The target is a phospholipase from an alphaproteobacterium, an enzyme of the class that hydrolyses phospholipids; the chain used may be only one domain of it. The binder is a nanobody of 126 residues. Both chains are numbered sequentially from their first residue, so the nanobody numbers follow no antibody scheme.

Target sequence: MVDELNVKEKMPTSGSVKKVVIFLHGYGADGADLFSLSEPLSEQLPHCFFASPDAPRKCGASPFGFEWFPIPDIDGSTFADMMKALASSEKLIIKLIDGYKKRFSLEYQDIVLLGFSQGCMISLNIGLRQLNELGGIVGISGRLLMPESLEERREGSYPPVILIHGDADEVVPISSMHDAEKFLNKINVNFSTHTSKNIGHGIAPDGLAKALEFIKNIFS

Starting nanobody: QVQLVESGGGLVQAGGSLRLSCAASGRTSDIFYVGWFRQAPGKEREIVGAISWYGGRTYYADSVRGRVTISRDYAQNTVYLQMNSLKPEDTAVYYCAANNWWSSGGYLSEKAYNYWGQGTQVTVSS

Folding the sequences together gives this model.
């Protein structure tokens, strides 16, 4: 019936919206979880609107959380289920992006996705496949889904990417970032990486500082 | 780095109230969550509740839900644990803890907390 995401939003401190950051949370979490990062980020981004949607699917593994797509190794879903949900969730995120473009009279280059874990995976999947180039992708503690499908000819250019990862991550091993790095080099994406030492599945102050630096450079 | 100091513990009669304080100093801009934990004699340390440093989102353990409130004084970098309708089984050493990195749902896990106060004794007499 309703095909729209529930979204937490924060207006820029200046009152004038010139840029947008969209947070995409991890498996079994919600929009409020990652949205807490908007406070420290907003201090240095005075014209940035922040949005943090809940994923559209209730997570079977969490009574209070949501998922962008199911995870076969965890919840018994099939790869087909995962792919169907991924496509559906991407369509909703793209609709949200287009909504903000229209609402604030922006260009795609004014919009950055910041994704954590499963949110990182879907952020990269959208950003690297969209013909309309986003401003950038901040991918934290995730991996690149289906990299072989990206080897097909693509017209246009890719958005810049930063990958941030804790080297002690036991949920998504840091090797996932290294694998993504190899592929991003292969397809000539402008990207950078940051390793947070002795950090598990999460975001340390050094990683958040790198994300902010990246976003500031894009929005300058 | 971050230092945490609890205060406000003491002796209170059953049914009474007590407010604990956790004063944070040092690199408080690195804090993502503050949690309150307690340890009764002979028992494992357990979470009482937590509050996000930014945004004020709170969580409460089922054992204390409805009887406690966690709040933050932004200006003083202090987190409070207000406890009401106290019972003898609430007798414990209460600790505040903070973490210096964000993790999804990590505020529920003792292992996520890097900084710990020394603890403050709460004794509820019958």
């Amino acid at each position: 019936m309703v095909d729209e995401l529930n979204v937490k939003e924060k207006m820029p401190t200046s009152g004038s919206v010139k840029k947008v950051v969209i947070f995409l949370h991890g498996y079994g979490a919600d929009g409020a979880d990652l949205f807490s990062l908007s406070e420290p980020l907003s201090e240095q981004l005075p014209h940035c609107f922040f949005a943090s949607p809940d994923a559209p699917r209730k997570c079977g593994a969490s009574p209070f959380g949501f998922e962008w797509f199911p995870i076969p190794d965890i919840d018994g879903s099939t790869f087909a289920d995962m792919m169907k949900a991924l496509a559906s969730s991407e369509k909703l995120i793209i609709k949200l992006i287009d909504g903000y473009k229209k609402r604030f009279s922006l260009e795609y280059q004014d919009i950055v996705l910041l994704g954590f874990s499963q949110g990182c995976m879907i952020s990269l999947n959208i950003g690297l496949r969209q013909l309309n180039e986003l401003g950038g992708i901040v991918g934290i503690s995730g991996r690149l889904l289906m990299p072989e499908s990206l080897e097909e000819r693509r017209e246009g250019s890719y958005p810049p990417v930063i990958l941030i990862h804790g080297d002690a991550d036991e949920v998504v091993p840091i090797s996932s970032m290294h694998d993504a790095e190899k592929f991003l080099n292969k397809i000539n994406v402008n990207f950078s990486t940051h390793t947070s030492k002795n950090i598990g599945h999460g975001i340390a102050p050094d990683g958040l500082a790198k994300a902010l630096e990246f976003i500031k450079n894009i929005f300058s | 780095q971050v230092q945490l100091v609890e205060s406000g513990g003491g002796l209170v009669q059953a049914g009474g109230s007590l407010r604990l304080s956790c004063a944070a100093s040092g690199r408080t801009s690195d804090i993502f969550y503050v949690g309150w934990f307690r340890q009764a004699p002979g028992k494992e340390r357990e979470i009482v509740g937590a509050i996000s440093w930014y945004g004020g989102r709170t969580y409460y353990a089922d054992s204390v839900r409805g009887r406690v409130t966690i709040s933050r004084d932004y200006a003083q970098n202090t987190v409070y644990l207000q406890m009401n309708s106290l019972k003898p089984e609430d007798t414990a050493v209460y600790y505040c803890a903070a973490n210096n990195w964000w993790s999804s749902g990590g505020y529920l896990s003792e292992k996520a907390y890097n900084y710990w106060g020394q603890g403050t004794q709460v004794t509820v007499s019958s």

The site on the target combined a helical stretch (A32, D33, L34, S36, L37, E39 and P40), a second helical patch (P205 and L208), the strand residue F116, and two loops (A29 and D30; I199 to A204). It was largely apolar, with acidic residues at D30, D33 and E39.

In the starting design, nanobody CDR1 placed F32 against target L37, P205 and L208, and D30 against P205. In CDR2, Y54 lay on target E39 and P40, while R57 formed a salt bridge with target D30 and touched A32. In CDR3, W101 covered I199, G200, G202 and A204; W102 sat among D33, L34, L37, F116 and I203, with hydrogen bonds to the backbone of D33 and, backbone to backbone, to I203; S104 hydrogen-bonded to D33. Structures and outcomes alike were computed with a model that predicts complexes and judges their interfaces; nothing was measured.

Mutant Y33Q/S103N, made from the starting design, gave a large predicted loss. Nanobody Y33 (CDR1) had only grazed target D33, and S103 (CDR3) had lightly touched H201 and G202. With both changes the model no longer placed the nanobody with confidence. Asparagine is bulkier than serine and may have crowded the loop at H201, but the two changes were not separated.

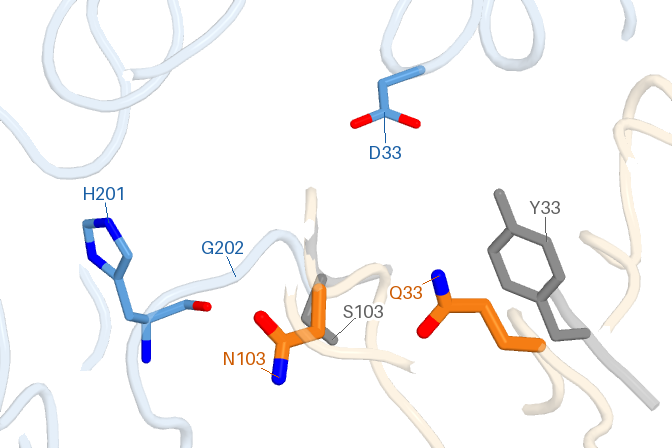
Nanobody changes Y33Q and S103N near target D33, H201 and G202, with old side chains in gray, new ones in orange and target residues in blue. Here and below, any dashes link polar atoms that lie close in one sampled model; the text goes by what most predictions agree on, which may be fewer bonds.

Mutant Y54F/G55L, again from the starting design, also showed a large predicted loss. Both positions are in CDR2: Y54 had rested on target E39 and P40, and G55 had just reached E39. No reliable placement remained. Phenylalanine keeps the aromatic ring, so the bulk added at G55 is the likelier cause, though this pair alone could not show it.

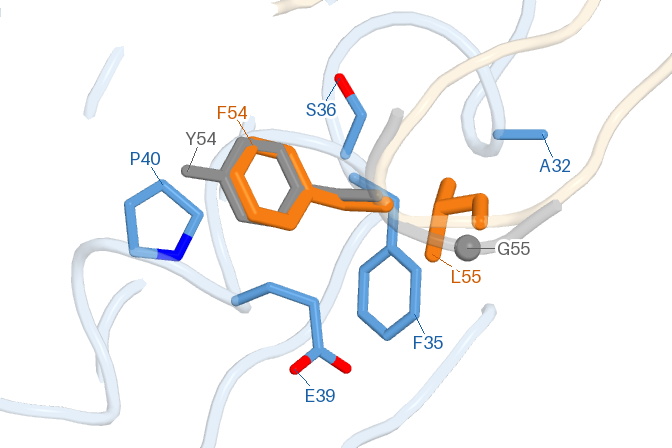
Nanobody changes Y54F and G55L beside target A32, F35, S36, E39 and P40.

Mutant Y54E/S103Y was compared with the same starting design, and the predicted loss was large. Glutamate replaced the ring that had covered target E39 and P40, and tyrosine replaced the small S103 beside H201 and G202. The pose was no longer trusted. Negative charge facing E39 would be expected to repel, and a large ring at 103 may also have been hard to fit.

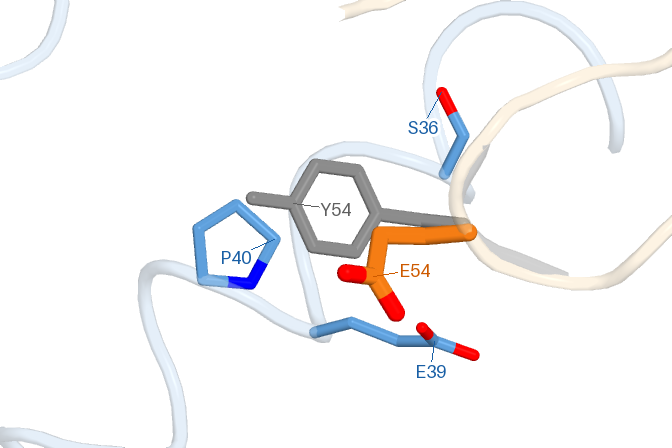
Nanobody change Y54E, laid onto the earlier design's pose, near target S36, E39 and P40.

Mutant G55V/R57N produced another large predicted loss against the starting design. R57 (CDR2) had paired with target D30 and packed on A32, while G55 had only brushed E39. Asparagine carries no charge, so it cannot replace the salt bridge; valine adds bulk where glycine had none. Either could have contributed to the loss of a dependable pose.

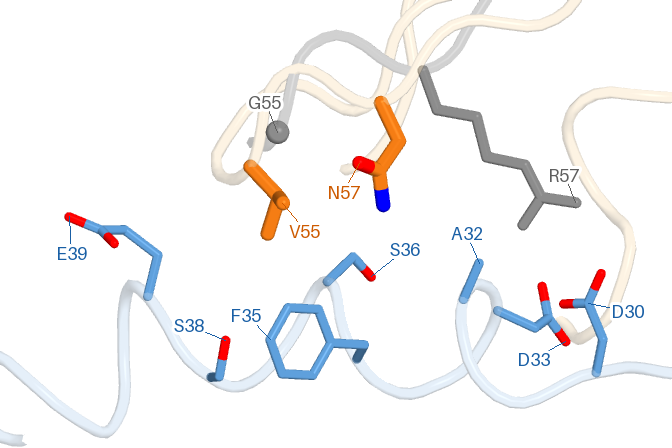
Nanobody changes G55V and R57N near target D30, A32, D33, F35, S36, S38 and E39.

Mutant S52D/G106L gave a plain predicted gain over the starting design and became the best design so far, so both changes were carried forward. S52 (CDR2) and G106 (CDR3) had made no steady contact. Afterward D52 hydrogen-bonded to target S36, L106 lightly touched H201, and the unchanged Y54 also packed on S36. The longer, acidic side chain at 52 probably helped by reaching S36, but the share owed to L106 is unknown.

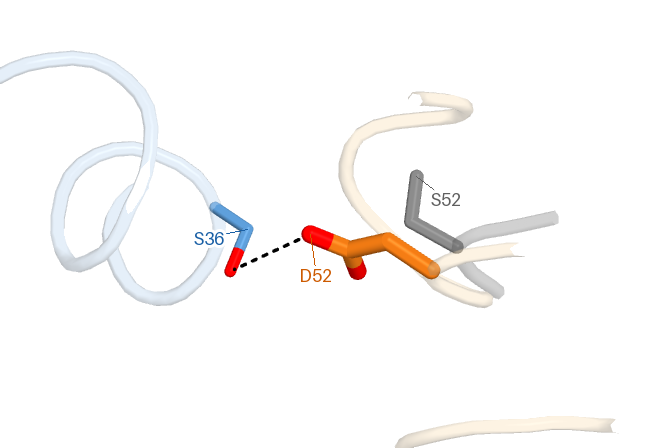
Nanobody change S52D beside target S36.

Mutant V34I/A112S, built on that new best, brought no predicted change, and the best design so far stayed as it was. V34 (CDR1) and A112 (CDR3) had no steady target contact before, and their replacements had none after. Both changes are small, which fits the flat result.

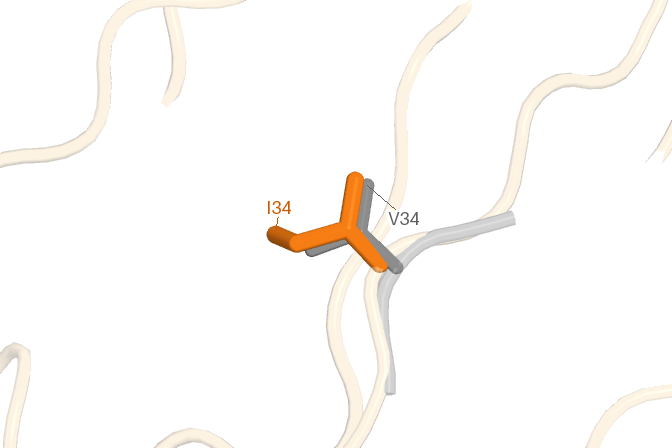
Nanobody change V34I, with no target residue close enough to be drawn.

Mutant D52T/W102N suffered a large predicted loss against the best design so far. The change at 52 removed the acidic partner of target S36. The change at 102 removed the indole lying among D33, L34, L37, F116 and I203. The model lost confidence in the pose. Small, polar asparagine is a poor substitute for tryptophan in such apolar surroundings, which makes W102N the likelier culprit, without proving it.

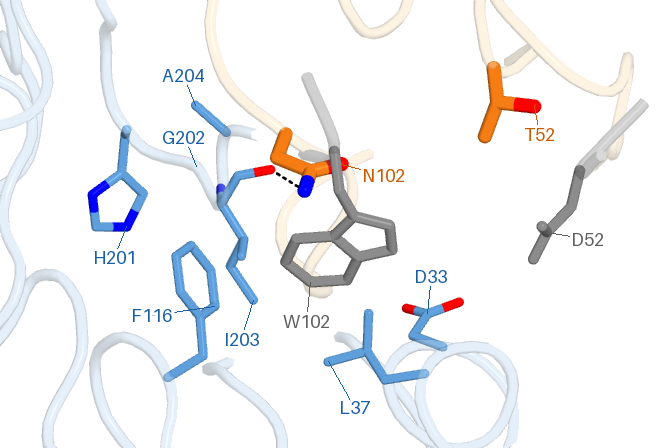
Nanobody changes D52T and W102N near target D33, L37, F116, H201, G202, I203 and A204.

Mutant D30Y/R57F fell well below the best design so far, a large predicted loss. Nanobody D30 (CDR1) had packed on target P205, and R57 had held its salt bridge with target D30. Neither contact could be relied on afterward. Phenylalanine has no charge to offer the target's aspartate, a likely part of the cause; the effect of tyrosine at 30 was not isolated.

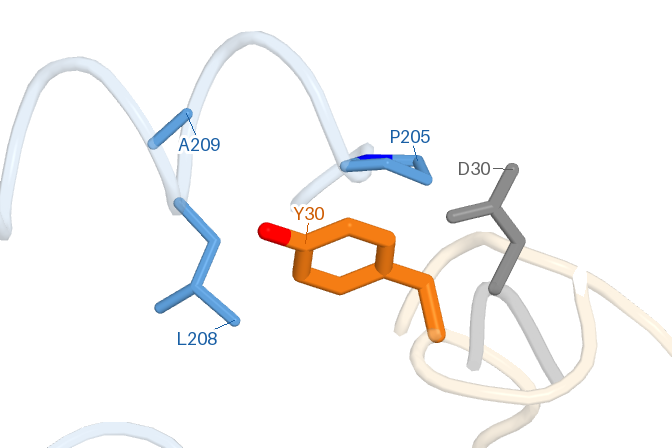
Nanobody change D30Y near target P205, L208 and A209.

Mutant Y33F/Y54H left the prediction level with the best design so far, which was kept. F33 lost the faint touch on target D33, whereas H54 still packed on S36, E39 and P40. Histidine is smaller than tyrosine but also aromatic, and that shared flat ring may be why the contact survived.

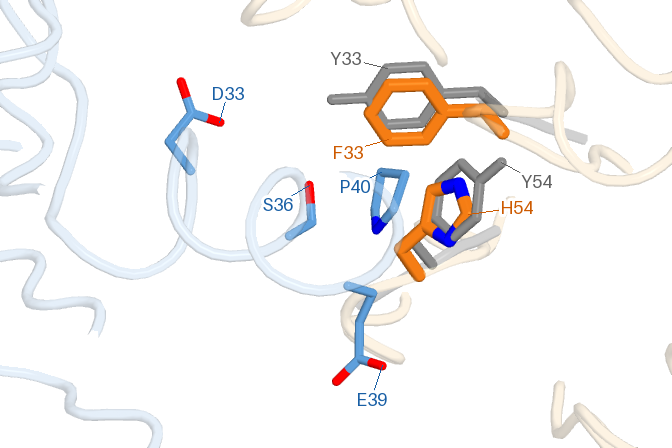
Nanobody changes Y33F and Y54H near target D33, S36, E39 and P40.

Mutant F32V/D52N showed a large predicted loss relative to the best design so far. F32 (CDR1) had filled the space between target L37, P205 and L208, and D52 had bonded to S36. No confident placement was recovered. Valine is apolar but much smaller than phenylalanine, so it probably covered less of that patch; the loss of charge at 52 may have added to the damage.

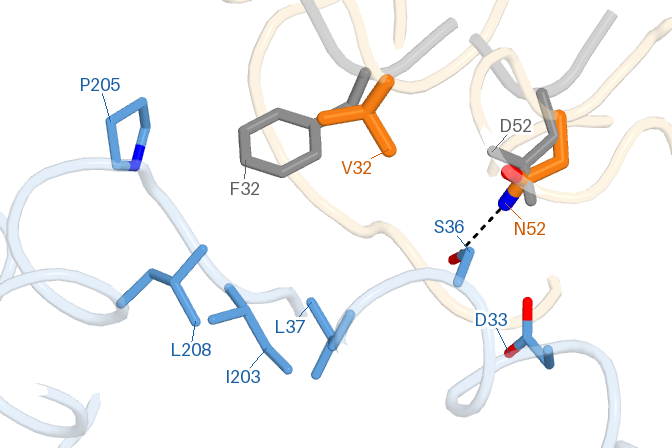
Nanobody changes F32V and D52N near target D33, S36, L37, I203, P205 and L208.

Mutant F32V/S103Y had the same outcome, a large predicted loss from the best design so far. In that design the S103 side chain hydrogen-bonded to the backbone of target H201, and F32 packed as before. The interface was again not predicted reliably. The smaller side chain at 32 and the much larger one at 103 are both plausible causes.

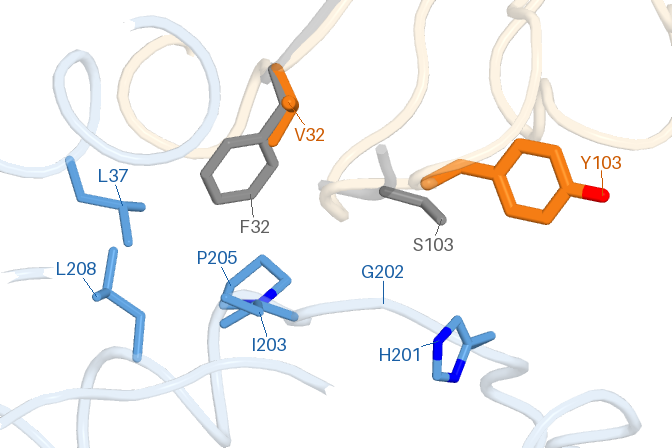
Nanobody changes F32V and S103Y near target L37, H201, G202, I203, P205 and L208.

Mutant R57F/L106F took a large predicted loss against the best design so far. Position 57 gave up its salt bridge with target D30, while L106 had made only slight contact with H201. With the pose uncertain, the missing positive charge at 57 is the more natural explanation, since little had depended on L106.

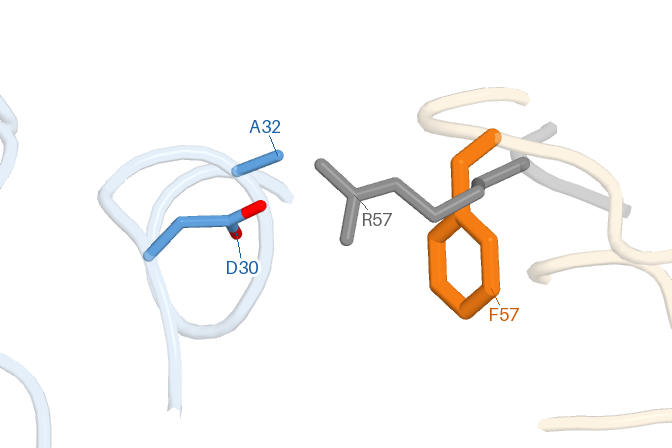
Nanobody change R57F near target D30 and A32.

Mutant Y54M/S104N likewise gave a large predicted loss from the best design so far. Y54 had packed on target S36, E39 and P40, and S104 (CDR3) had hydrogen-bonded to D33. The nanobody was not placed with confidence. Methionine lacks an aromatic ring and asparagine is larger than serine; either difference could matter, and the pair does not tell them apart.

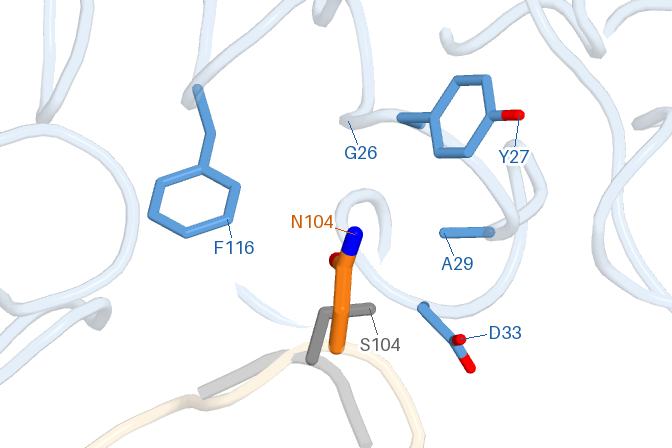
Nanobody change S104N near target G26, Y27, A29, D33 and F116.

Mutant D30S/N100G came out with no predicted change, so the best design so far remained in place. S30 still packed on target P205. G100 (CDR3) kept a light touch on P205 but lost the one on A204. The aspartate's charge was apparently not needed at position 30, as its contact was with an uncharged proline.

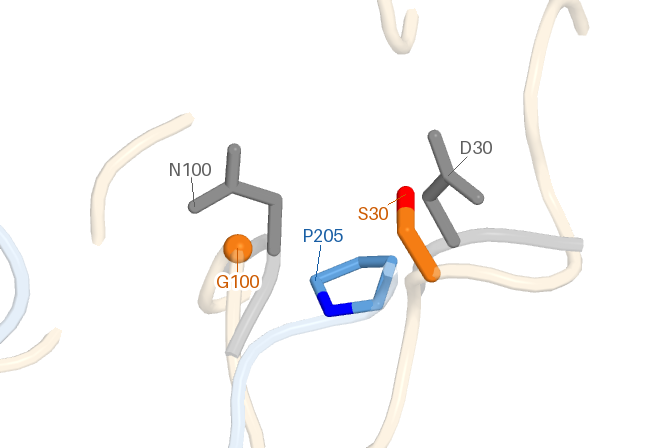
Nanobody changes D30S and N100G near target P205.

Mutant N99M/S109N delivered a large predicted gain and became the best design so far, so both changes were carried forward. Both positions lie in CDR3, and neither the old nor the new side chains made steady contact with the target. The contacts therefore do not explain the gain. An effect on the loop's own shape is possible, but nothing here demonstrates it, and the two changes were never tried apart.

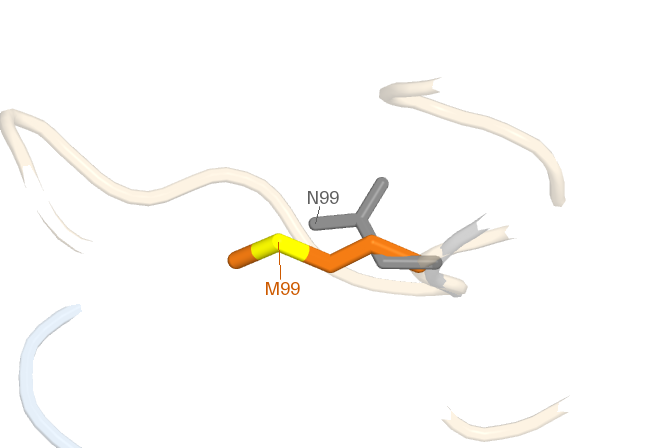
Nanobody change N99M, with no target residue close enough to be drawn.

Mutant Y54F/N100I, built on the newest best, made no predicted difference, and that design was retained. F54 packed on target S36, E39 and P40 just as tyrosine had, and I100 kept the light touches on A204 and P205. The ring at 54 seems to matter more than its hydroxyl. This also adds to the suspicion that G55L did the harm in the earlier Y54F/G55L mutant, although the surrounding design had since changed.

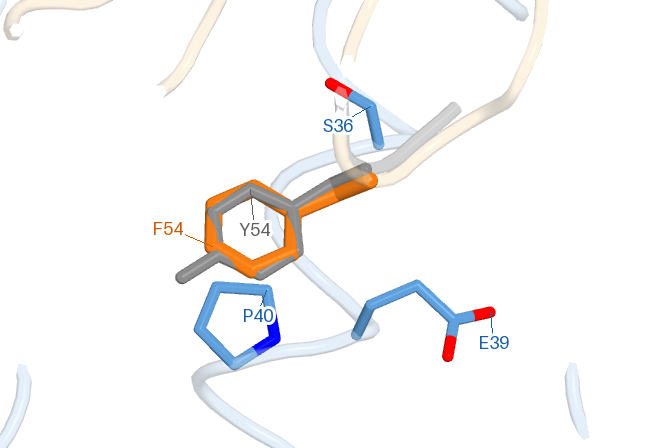
Nanobody change Y54F near target S36, E39 and P40.

Mutant Y54I/S104R incurred a large predicted loss against the best design so far. I54 still packed on target S36, E39 and P40. R104 formed a salt bridge with D33, hydrogen-bonded to the backbone of G28 and packed on A29 and D33, but the packing of S104 on F116 was gone. Elsewhere, F32 gained A204 while W102 lost L37. The new charge pair did not compensate, perhaps because the long arginine disturbed the neighboring tryptophan's fit.

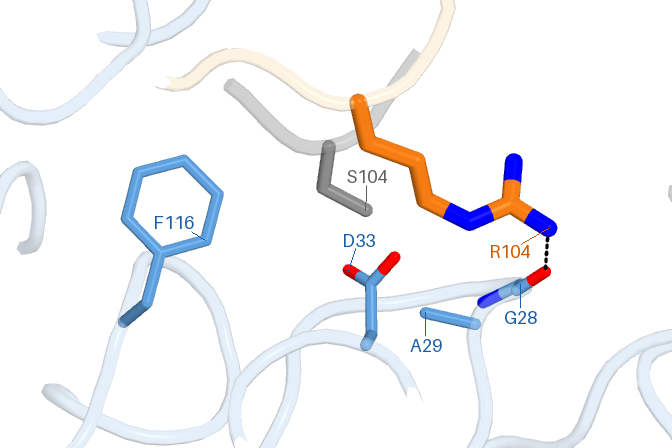
Nanobody change S104R near target G28, A29, D33 and F116.

The best design overall was therefore the starting nanobody carrying S52D, G106L, N99M and S109N. It showed a large predicted gain over the start, with a confidently predicted interface.

Final nanobody: QVQLVESGGGLVQAGGSLRLSCAASGRTSDIFYVGWFRQAPGKEREIVGAIDWYGGRTYYADSVRGRVTISRDYAQNTVYLQMNSLKPEDTAVYYCAAMNWWSSGLYLNEKAYNYWGQGTQVTVSS

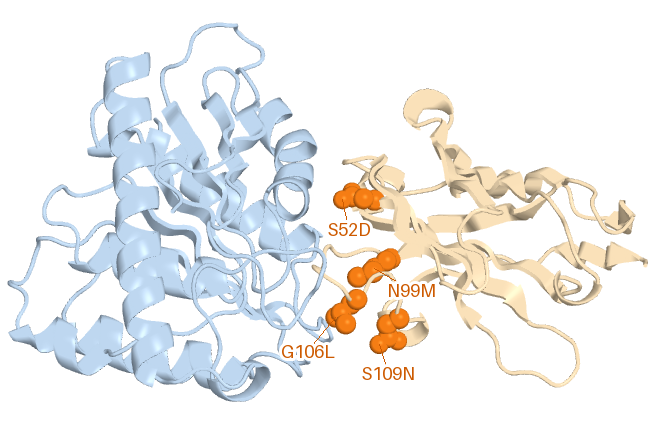
The whole final complex, with the target in pale blue, the nanobody in pale orange and the changed side chains as orange spheres.

For this target, the predictions favored an aromatic, apolar core flanked by a few polar contacts. W102 belongs among target L34, L37, F116 and I203, and F32 against L37, P205 and L208; smaller replacements at either position came only with large predicted losses. W101 covered the loop from I199 to A204 throughout and was never varied. Position 54 favored a flat aromatic ring over S36, E39 and P40: tyrosine, phenylalanine and histidine all served, while glutamate, methionine and isoleucine appeared only in losing pairs.

Position 57 favored a positive charge facing target D30, as both uncharged replacements accompanied losses. Aspartate at 52 suited S36. Serine at 103 and 104 suited the tight contacts with H201 and D33, and every larger side chain tried there went with a loss, even an arginine that gained a salt bridge. Glycine at 55 is best left small. Positions 30, 33 and 100 were more tolerant, accepting D30S, Y33F and both N100G and N100I.

Most of these lessons rest on paired changes, so they are leanings rather than proofs. The benefit of N99M/S109N is a reminder that residues away from the target can matter for reasons the contacts do not reveal. Whether any of these nanobodies binds the enzyme remains unknown.